Nanobody mutants against a Terriglobia cyclophilin TM1367-like protein

The target was the cyclophilin TM1367-like domain-containing protein from Terriglobia, possibly just one domain of it.

Target sequence: MTMYKVIIRVGDIVLDCEWNDSPTANLIHAALPIDARGNYWGGEIYFEIPVQAPQEERARAVVEPGTVAYWPAGHCLCVFWGPTPASEGDECRAASAVNIVGRVINADVLPGLTAREIRVEAGT

Starting nanobody, numbered sequentially along the chain: QVQLQESGGGLVQPGGSLRLSCAASGSVDSILITGWYRQAPGKQRELVAAIFRTGGTYYADSVKGRFTISRDNAKNTVYLQMNSLKPEDTAVYYCTANLEGDPSEYWGQGTQVTVSS

The two are predicted to dock like this:
């Protein structure tokens, strides 16, 4: 599986991401760079992006901590690290099924996020 | 800041329907998420349904296919249509809102729904 390097900047914090080669991940990568404003929902940050992709066959609502995913229902990119208001127990649960795009390598920084300024850009 | 006013609760027989309304006033253009929570006696509050400004929705598994959340932007009102009601749906239902740039979660005072023979 081919992995892309992608950077998600949340204020001063830099998220080092590896994205998969799914159709959704490729569409988003082709639209980089993206500026957005992040919104928090429990252990998740999400933001609208200028990409419309259909739900993929492997989409799921429950994801692993550190997951980067695309939410087709809201046209949002999402990063998860903990329970959301939709969760049961400790799981990371999206509002509805999301397409898995990648993961954050330095995921331990995620609980400390507070900024809303987002820039998504290709890594080197 | 927003104020949320619920209405539409009441007593209904099993299998019946109710429509809850949540009217918002104040900084309504800043609302990112409107949600419905419920709390039955002796139980924890649970998120039942939510509608996002982007148009996406959430439903708890216990209500999928029976409840529908919708929004009327002209009236700044979110509805919860509750069909095929069961005794287990008996609870106080609270409307909530999350606003852009505001860490606070806003809550209405709640409306009682009772499903009983």
């Amino acid at each position: 599986m081919t992995m892309y390097k992608v950077i998600i900047r949340v204020g001063d914090i830099v998220l080092d991401c590896e994205w998969n080669d799914s159709p959704t991940a490729n569409l988003i990568h082709a639209a980089l760079p993206i500026d957005a404003r992040g919104n928090y929902w429990g252990g998740e940050i999400y933001f609208e992006i200028p990409v419309q992709a259909p739900q993929e066959e492997r989409a799921r609502a429950v994801v692993e901590p550190g997951t980067v995913a695309y939410w087709p229902a809201g046209h949002c990119l999402c990063v998860f690290w903990g329970p959301t208001p939709a969760s049961e127990g400790d799981e990371c649960r999206a509002a509805s099924a999301v397409n898995i795009v990648g993961r954050v390598i330095n995921a331990d920084v995620l609980p400390g996020l507070t900024a809303r300024e987002i820039r998504v850009e290709a890594g080197t | 800041q927003v104020q949320l006013q619920e209405s539409g609760g009441g007593l209904v027989q099993p299998g019946g329907s109710l429509r809850l309304s949540c009217a918002a006033s104040g900084s309504v253009d800043s609302i990112l998420i409107t949600g419905w929570y419920r709390q039955a006696p002796g139980k924890q509050r649970e998120l039942v349904a939510a509608i996002f400004r982007t148009g996406g929705t959430y439903y708890a598994d216990s209500v999928k296919g029976r409840f529908t959340i919708s929004r009327d932007n002209a009236k700044n009102t979110v509805y919860l249509q509750m069909n095929s009601l069961k005794p287990e749906d008996t609870a106080v239902y609270y409307c909530t809102a999350n606003l852009e740039g505001d860490p606070s979660e806003y809550w209405g005072q709640g409306t009682q729904v009772t499903v009983s023979s």

All structures and binding effects here were computed, and none were measured.

1. Ile33Leu was predicted to be a large loss against the baseline, meaning the best design so far, at this point the starting nanobody. Ile33 in CDR1 had rested against the target's Trp41, whereas leucine only grazed Trp41 and Tyr46. The two side chains are the same size, but isoleucine branches at the beta carbon, next to the backbone, so shape may have mattered more than greasiness.

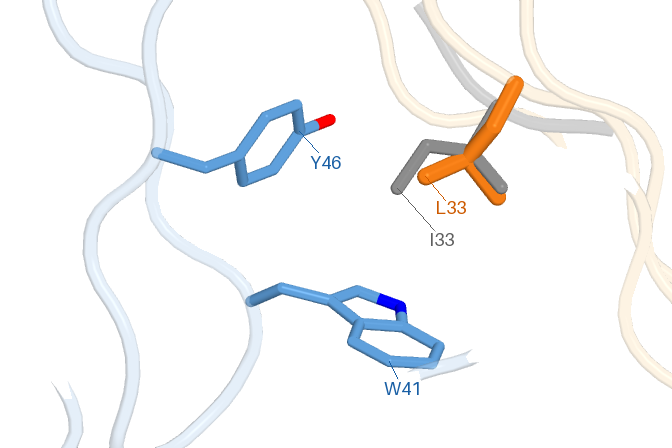
Ile33Leu beside target Trp41 and Tyr46, with the old side chain gray, the new one orange and target residues blue. In every panel, a dashed line is a polar contact in that particular model; the text follows the consensus of the predictions, so the two can differ.

2. Phe52Met + Glu100Gln looked likely to bind far less tightly than the baseline. Phe52 in CDR2 had nestled among the target's Trp41, Tyr46, Trp71 and Ala95, while Glu100 in CDR3 formed salt bridges with its Arg37 and Arg116. The mutant could not be placed reliably on the target. It gave up both a flat ring in an aromatic patch and a complementary charge, and either could have been responsible.

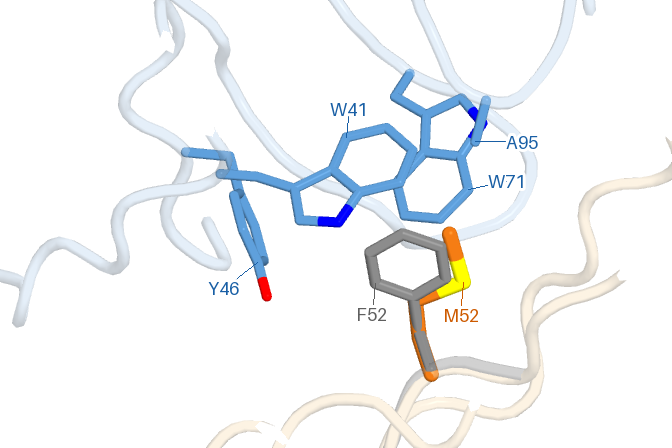
Phe52Met, laid onto the earlier design's pose, with target Trp41, Tyr46, Trp71 and Ala95.

3. Gly56Trp + Gly101Lys severely compromised the predicted affinity. Gly56 in CDR2 had skimmed the target's Trp71 and Ala73, and Gly101 in CDR3 lay at the edge of its Arg116. No dependable binding mode emerged. Tryptophan may have crowded the surface, or lysine may have been repelled by the arginine.

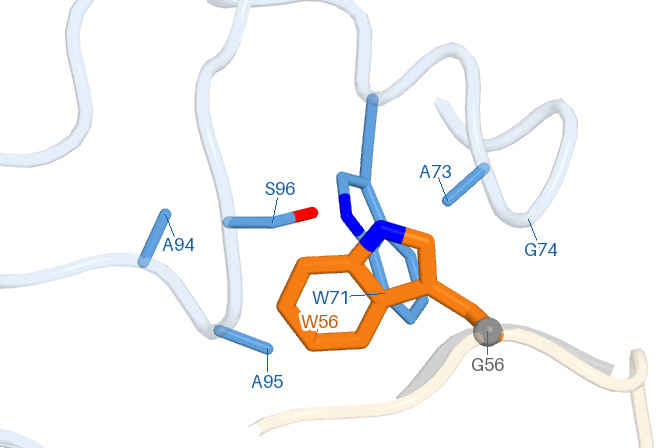
Gly56Trp, laid onto the earlier design's pose, near target Trp71, Ala73 and Ala95.

4. Gly56Ser was modelled as binding much more weakly than the baseline. Even this small addition left the complex uncertain, so there were no new contacts to interpret. One possibility was that a hydroxyl suited the largely nonpolar surface of target Trp71 and Ala73 poorly, since covering a polar group without giving it a partner is costly.

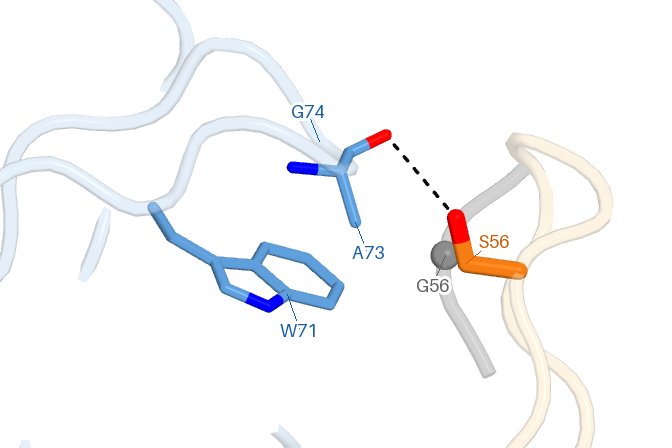
Gly56Ser near target Trp71, Ala73 and Gly74.

5. Thr54Tyr + Glu100Asp was a predicted loss for binding. Thr54 in CDR2 had sat against the target's Glu48 and Gly74. Tyrosine kept those contacts, reached Tyr46 and Cys76, and hydrogen-bonded to Asn39. The shorter Asp100 retained the salt bridge to target Arg116, but lost the one to Arg37 and the packing against Arg116. Either change could have done the damage, and the ring's extra contacts did not yield a better design.

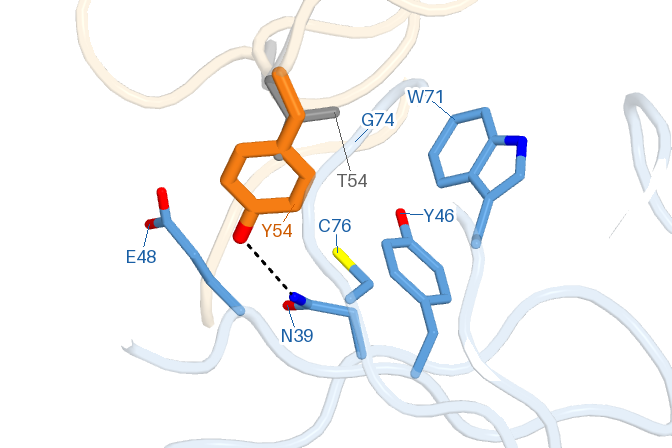
Thr54Tyr among target Asn39, Tyr46, Glu48, Gly74 and Cys76.

6. For Gly56Asn + Tyr58Met, the computed outcome was a heavy loss against the baseline. Tyr58 in CDR2 had lain against the target's Ala86 and Ala95, small nonpolar residues that a broad ring can cover well. The mutant had no trustworthy placement. Asparagine put another polar group at 56, as serine had, but removing the ring was an equally plausible cause.

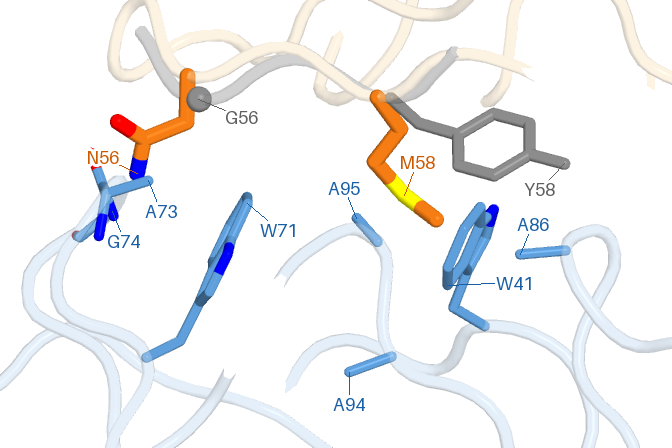
Gly56Asn + Tyr58Met, laid onto the earlier design's pose, near target Trp71, Ala73, Ala86 and Ala95.

7. Thr54Gln + Asp102Met was expected to bind more tightly than the baseline. Gln54 preserved threonine's contacts with target Glu48 and Gly74, extended to Cys76 and added a hydrogen bond to Glu48. An amide on a longer, flexible arm is a natural donor to a carboxylate. Neither aspartate nor methionine at CDR3 position 102 touched the target consistently, which made glutamine the easier explanation, though an indirect effect of Met102 remained possible. Both changes entered the baseline.

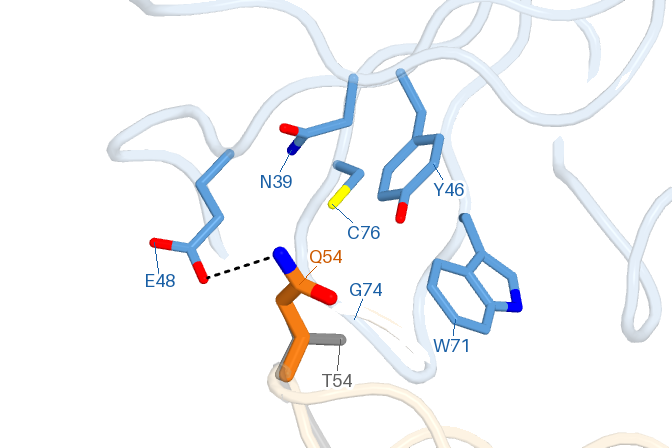
Thr54Gln with target Glu48, Gly74 and Cys76.

8. Phe52Leu + Tyr58Gly sharply reduced the predicted affinity, and no convincing complex was found. Leucine was hydrophobic but offered no flat face to the target's Trp41, Tyr46 and Trp71, while glycine left no side chain to cover its Ala86 and Ala95. With both CDR2 rings gone at once, their contributions could not be separated.

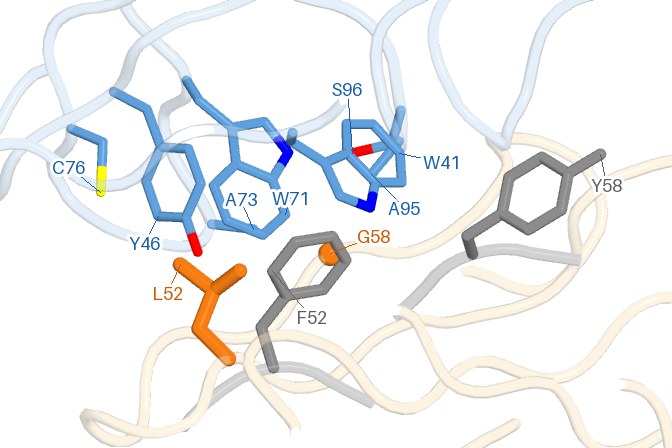
Phe52Leu + Tyr58Gly near target Trp41, Tyr46, Trp71 and Ala95.

9. Gly56Ala + Glu100Tyr bound less tightly than the baseline in the prediction. Alanine's methyl settled against target Trp71 and Ala73, which glycine had only brushed. Glu100, whose salt bridge in this baseline was with target Arg116, gave way to a tyrosine that lay against both Arg37 and Arg116 and hydrogen-bonded to them. Those neutral contacts may not have repaid the lost charge pair, but this mutant could not show which change was at fault.

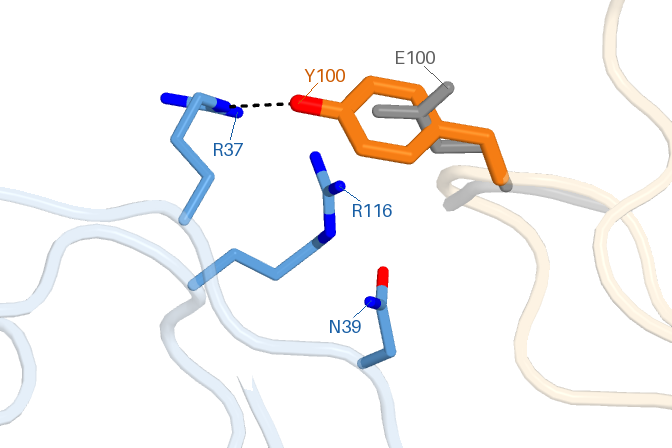
Glu100Tyr with target Arg37, Asn39 and Arg116.

10. Leu32Phe + Phe52Ile was a major predicted loss for binding, and its position on the target was unresolved. Leu32 in CDR1 had leaned on the target's Asn39, where phenylalanine may have been too bulky. Isoleucine at 52, meanwhile, again removed the ring from the target's aromatic patch, a feature shared with the Met52 and Leu52 mutants.

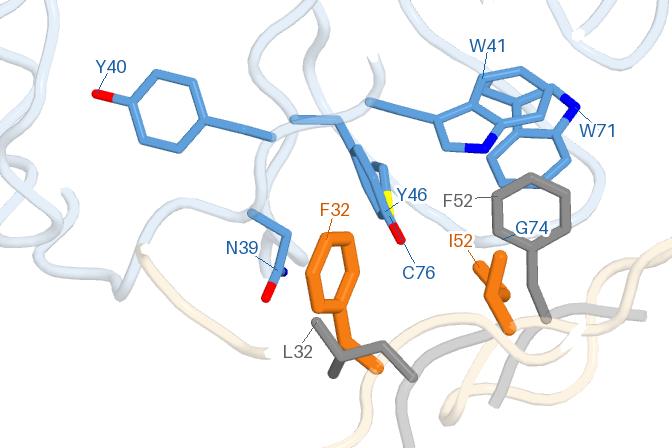
Leu32Phe + Phe52Ile near target Asn39, Trp41, Tyr46 and Trp71.

11. For Gln54Ser, the modelled result was a loss relative to the baseline. Serine still touched the target's Glu48 and Gly74, but the hydrogen bond to Glu48 and the contact with Cys76 disappeared. As a single change, this showed that the residue at 54 mattered in its own right. Being polar was apparently insufficient without the length to reach a partner.

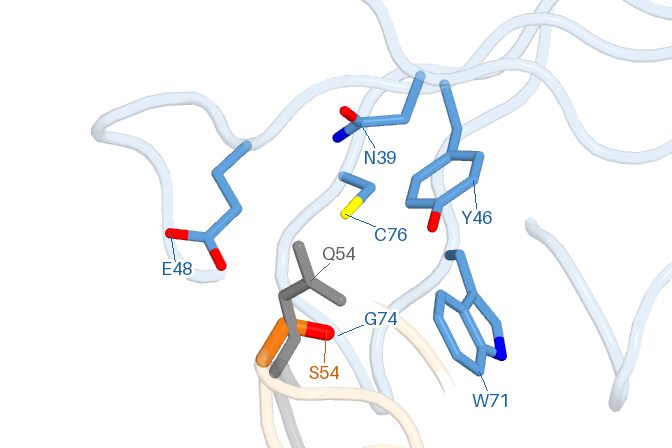
Gln54Ser with target Glu48, Gly74 and Cys76.

12. Phe52Tyr + Glu100Ile was expected to bind much less tightly than the baseline, with no credible docked arrangement. Tyrosine kept the ring at 52 but brought a hydroxyl into the mostly nonpolar patch around target Trp41 and Trp71. Isoleucine could not form Glu100's salt bridge with target Arg116. A ring at 52 was therefore no guarantee, although the second change clouded the comparison.

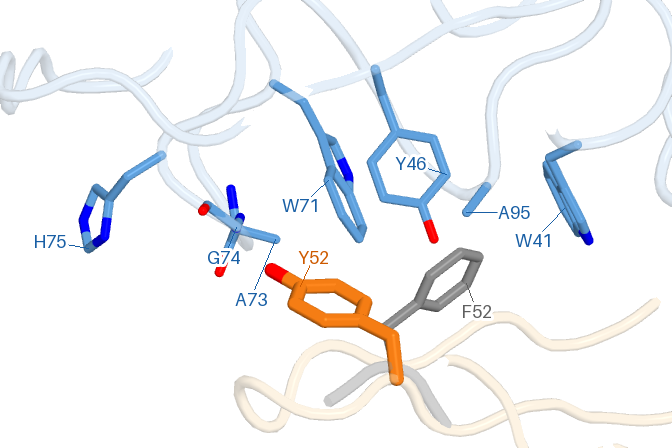
Phe52Tyr, laid onto the earlier design's pose, with target Trp41, Tyr46, Trp71 and Ala95.

13. Leu32Ile + Glu100Arg left the predicted affinity about the same, and the baseline stayed. Ile32 met the target's Asn39 as leucine had. Arg100 still lay against target Arg116, but now placed positive charge beside positive charge. The contacts did not explain why this cost so little. Either the salt bridge was dispensable or Ile32 compensated for its loss.

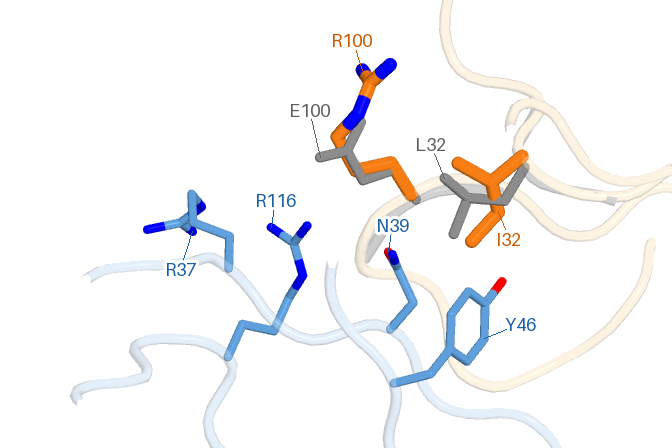
Leu32Ile + Glu100Arg with target Arg37, Asn39 and Arg116.

14. Tyr58Arg + Glu100Tyr came out far weaker than the baseline in the prediction, and the binding geometry could not be established. Arginine put a charge where the ring had covered target Ala86 and Ala95, and Tyr100 again gave up the salt bridge to target Arg116. Because Tyr100 had allowed a defined complex in mutant 9, suspicion fell more on Arg58, though the accompanying changes differed.

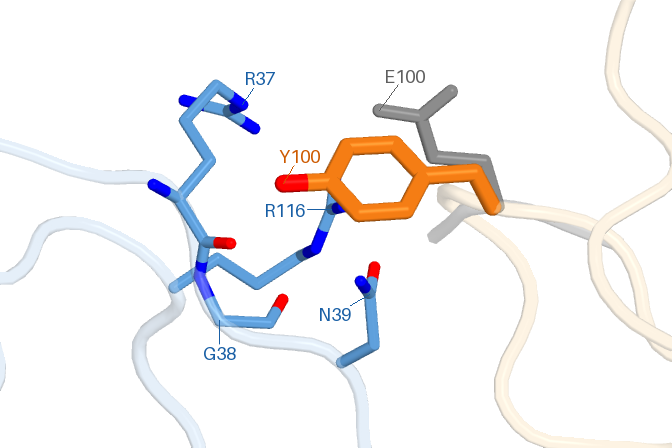
Glu100Tyr, laid onto the earlier design's pose, near target Arg37, Asn39 and Arg116.

15. For Leu32Thr + Gly56Ala, the predicted outcome was a gain over the baseline. Ala56 again fitted against target Trp71 and Ala73, supplying a small nonpolar contact without serine's hydroxyl. Thr32 made only glancing contact with target Asn39 and Tyr46, and elsewhere the binder's Glu100 stopped packing against Arg116. The methyl was an appealing explanation, but neither change was tested alone. The result did suggest that Tyr100 had been the liability in mutant 9. Both changes were carried forward.

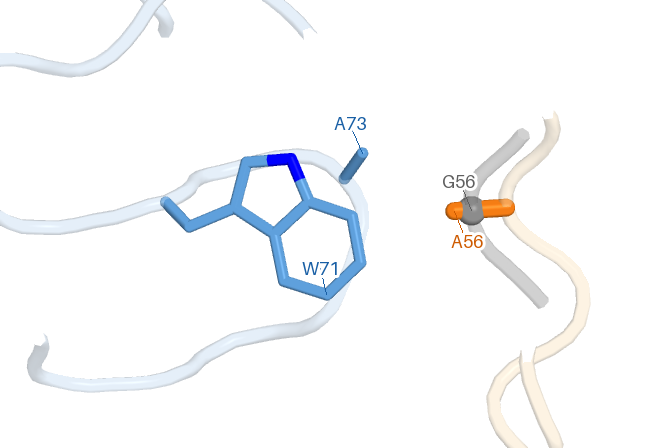
Gly56Ala with target Trp71 and Ala73.

16. Gln54Tyr + Gly101Thr was a large computed loss against the baseline. Tyrosine spread across target Tyr46, Glu48, Gly74 and Cys76 but lacked glutamine's hydrogen bond to Glu48. Thr101 hardly met target Arg116, just like the glycine, while the binder's Glu100 regained its packing on Arg116 and added a backbone hydrogen bond to it. More contacts again failed to help. The missing bond to Glu48 may have outweighed them, or threonine may have restricted a loop that needed glycine's flexibility.

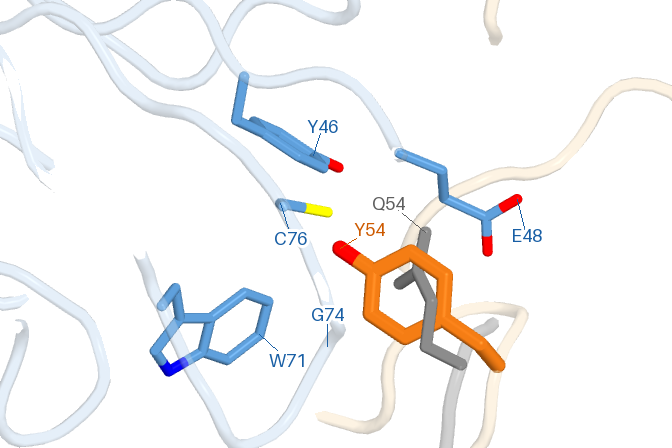
Gln54Tyr among target Tyr46, Glu48, Gly74 and Cys76.

17. Ile33Val, a single change, was predicted to bind more tightly than the baseline and was kept. Valine only grazed target Trp41 and Tyr46, much as leucine had in mutant 1, so local contacts did not explain their opposite outcomes. The gains appeared in CDR3, where Gly101 formed a backbone-to-backbone hydrogen bond with target Gly38 and Pro103 came to rest on target Tyr40. Keeping the beta branch while trimming a carbon may have let the nanobody seat slightly differently.

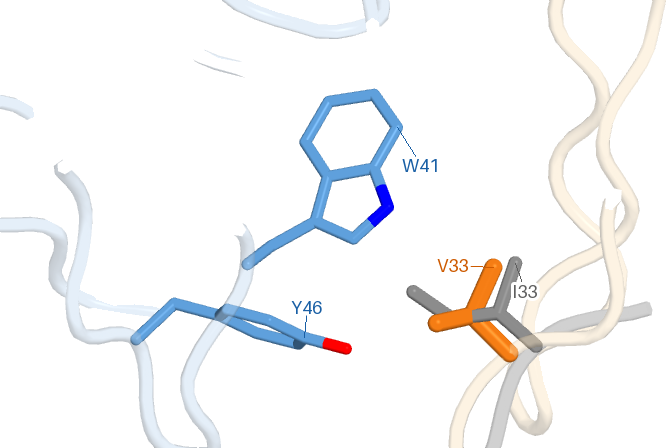
Ile33Val beside target Trp41 and Tyr46.

The best design overall carried Leu32Thr + Ile33Val + Thr54Gln + Gly56Ala + Asp102Met. It was predicted to bind far better than the starting nanobody, with a confidently modelled interface.

Final sequence: QVQLQESGGGLVQPGGSLRLSCAASGSVDSITVTGWYRQAPGKQRELVAAIFRQGATYYADSVKGRFTISRDNAKNTVYLQMNSLKPEDTAVYYCTANLEGMPSEYWGQGTQVTVSS

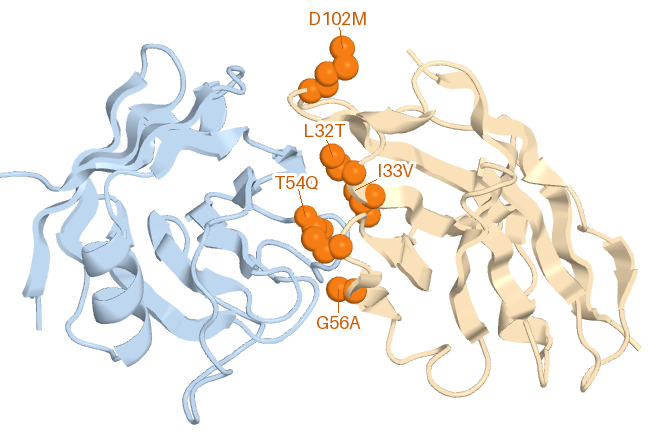
The whole final complex, with the target pale blue, the binder pale orange and side chains that differ from the start as orange spheres.

For this target, the predictions favored a binder built around CDR2. Phe52 occupied the target's patch of Trp41, Tyr46, Trp71 and Ala95, Tyr58 covered its Ala86 and Ala95, and framework Leu47 added contact with its Trp41 and Pro85. Every mutant that replaced either ring fared much worse, though always with a second change present. Position 54 did best with glutamine, long enough to hydrogen-bond to target Glu48, while serine and the tyrosine-containing mutants fell short. At 56, alanine's methyl fitted against target Trp71, whereas serine alone was heavily disfavored, as were pairs containing asparagine or tryptophan.

In CDR1, the predictions favored small beta-branched residues, clearly for Val33 and more tentatively for Thr32 beside target Asn39, and they argued against leucine at 33. In CDR3, the best model had Gly101 bonded to the backbone of target Gly38, Pro103 on its Tyr40 and Glu100 paired with its Arg37, although the need for that negative charge remained unproven. Overall, they favored keeping the CDR2 rings and Gly101, making modest adjustments around them, and avoiding bulk added simply to touch more of the target.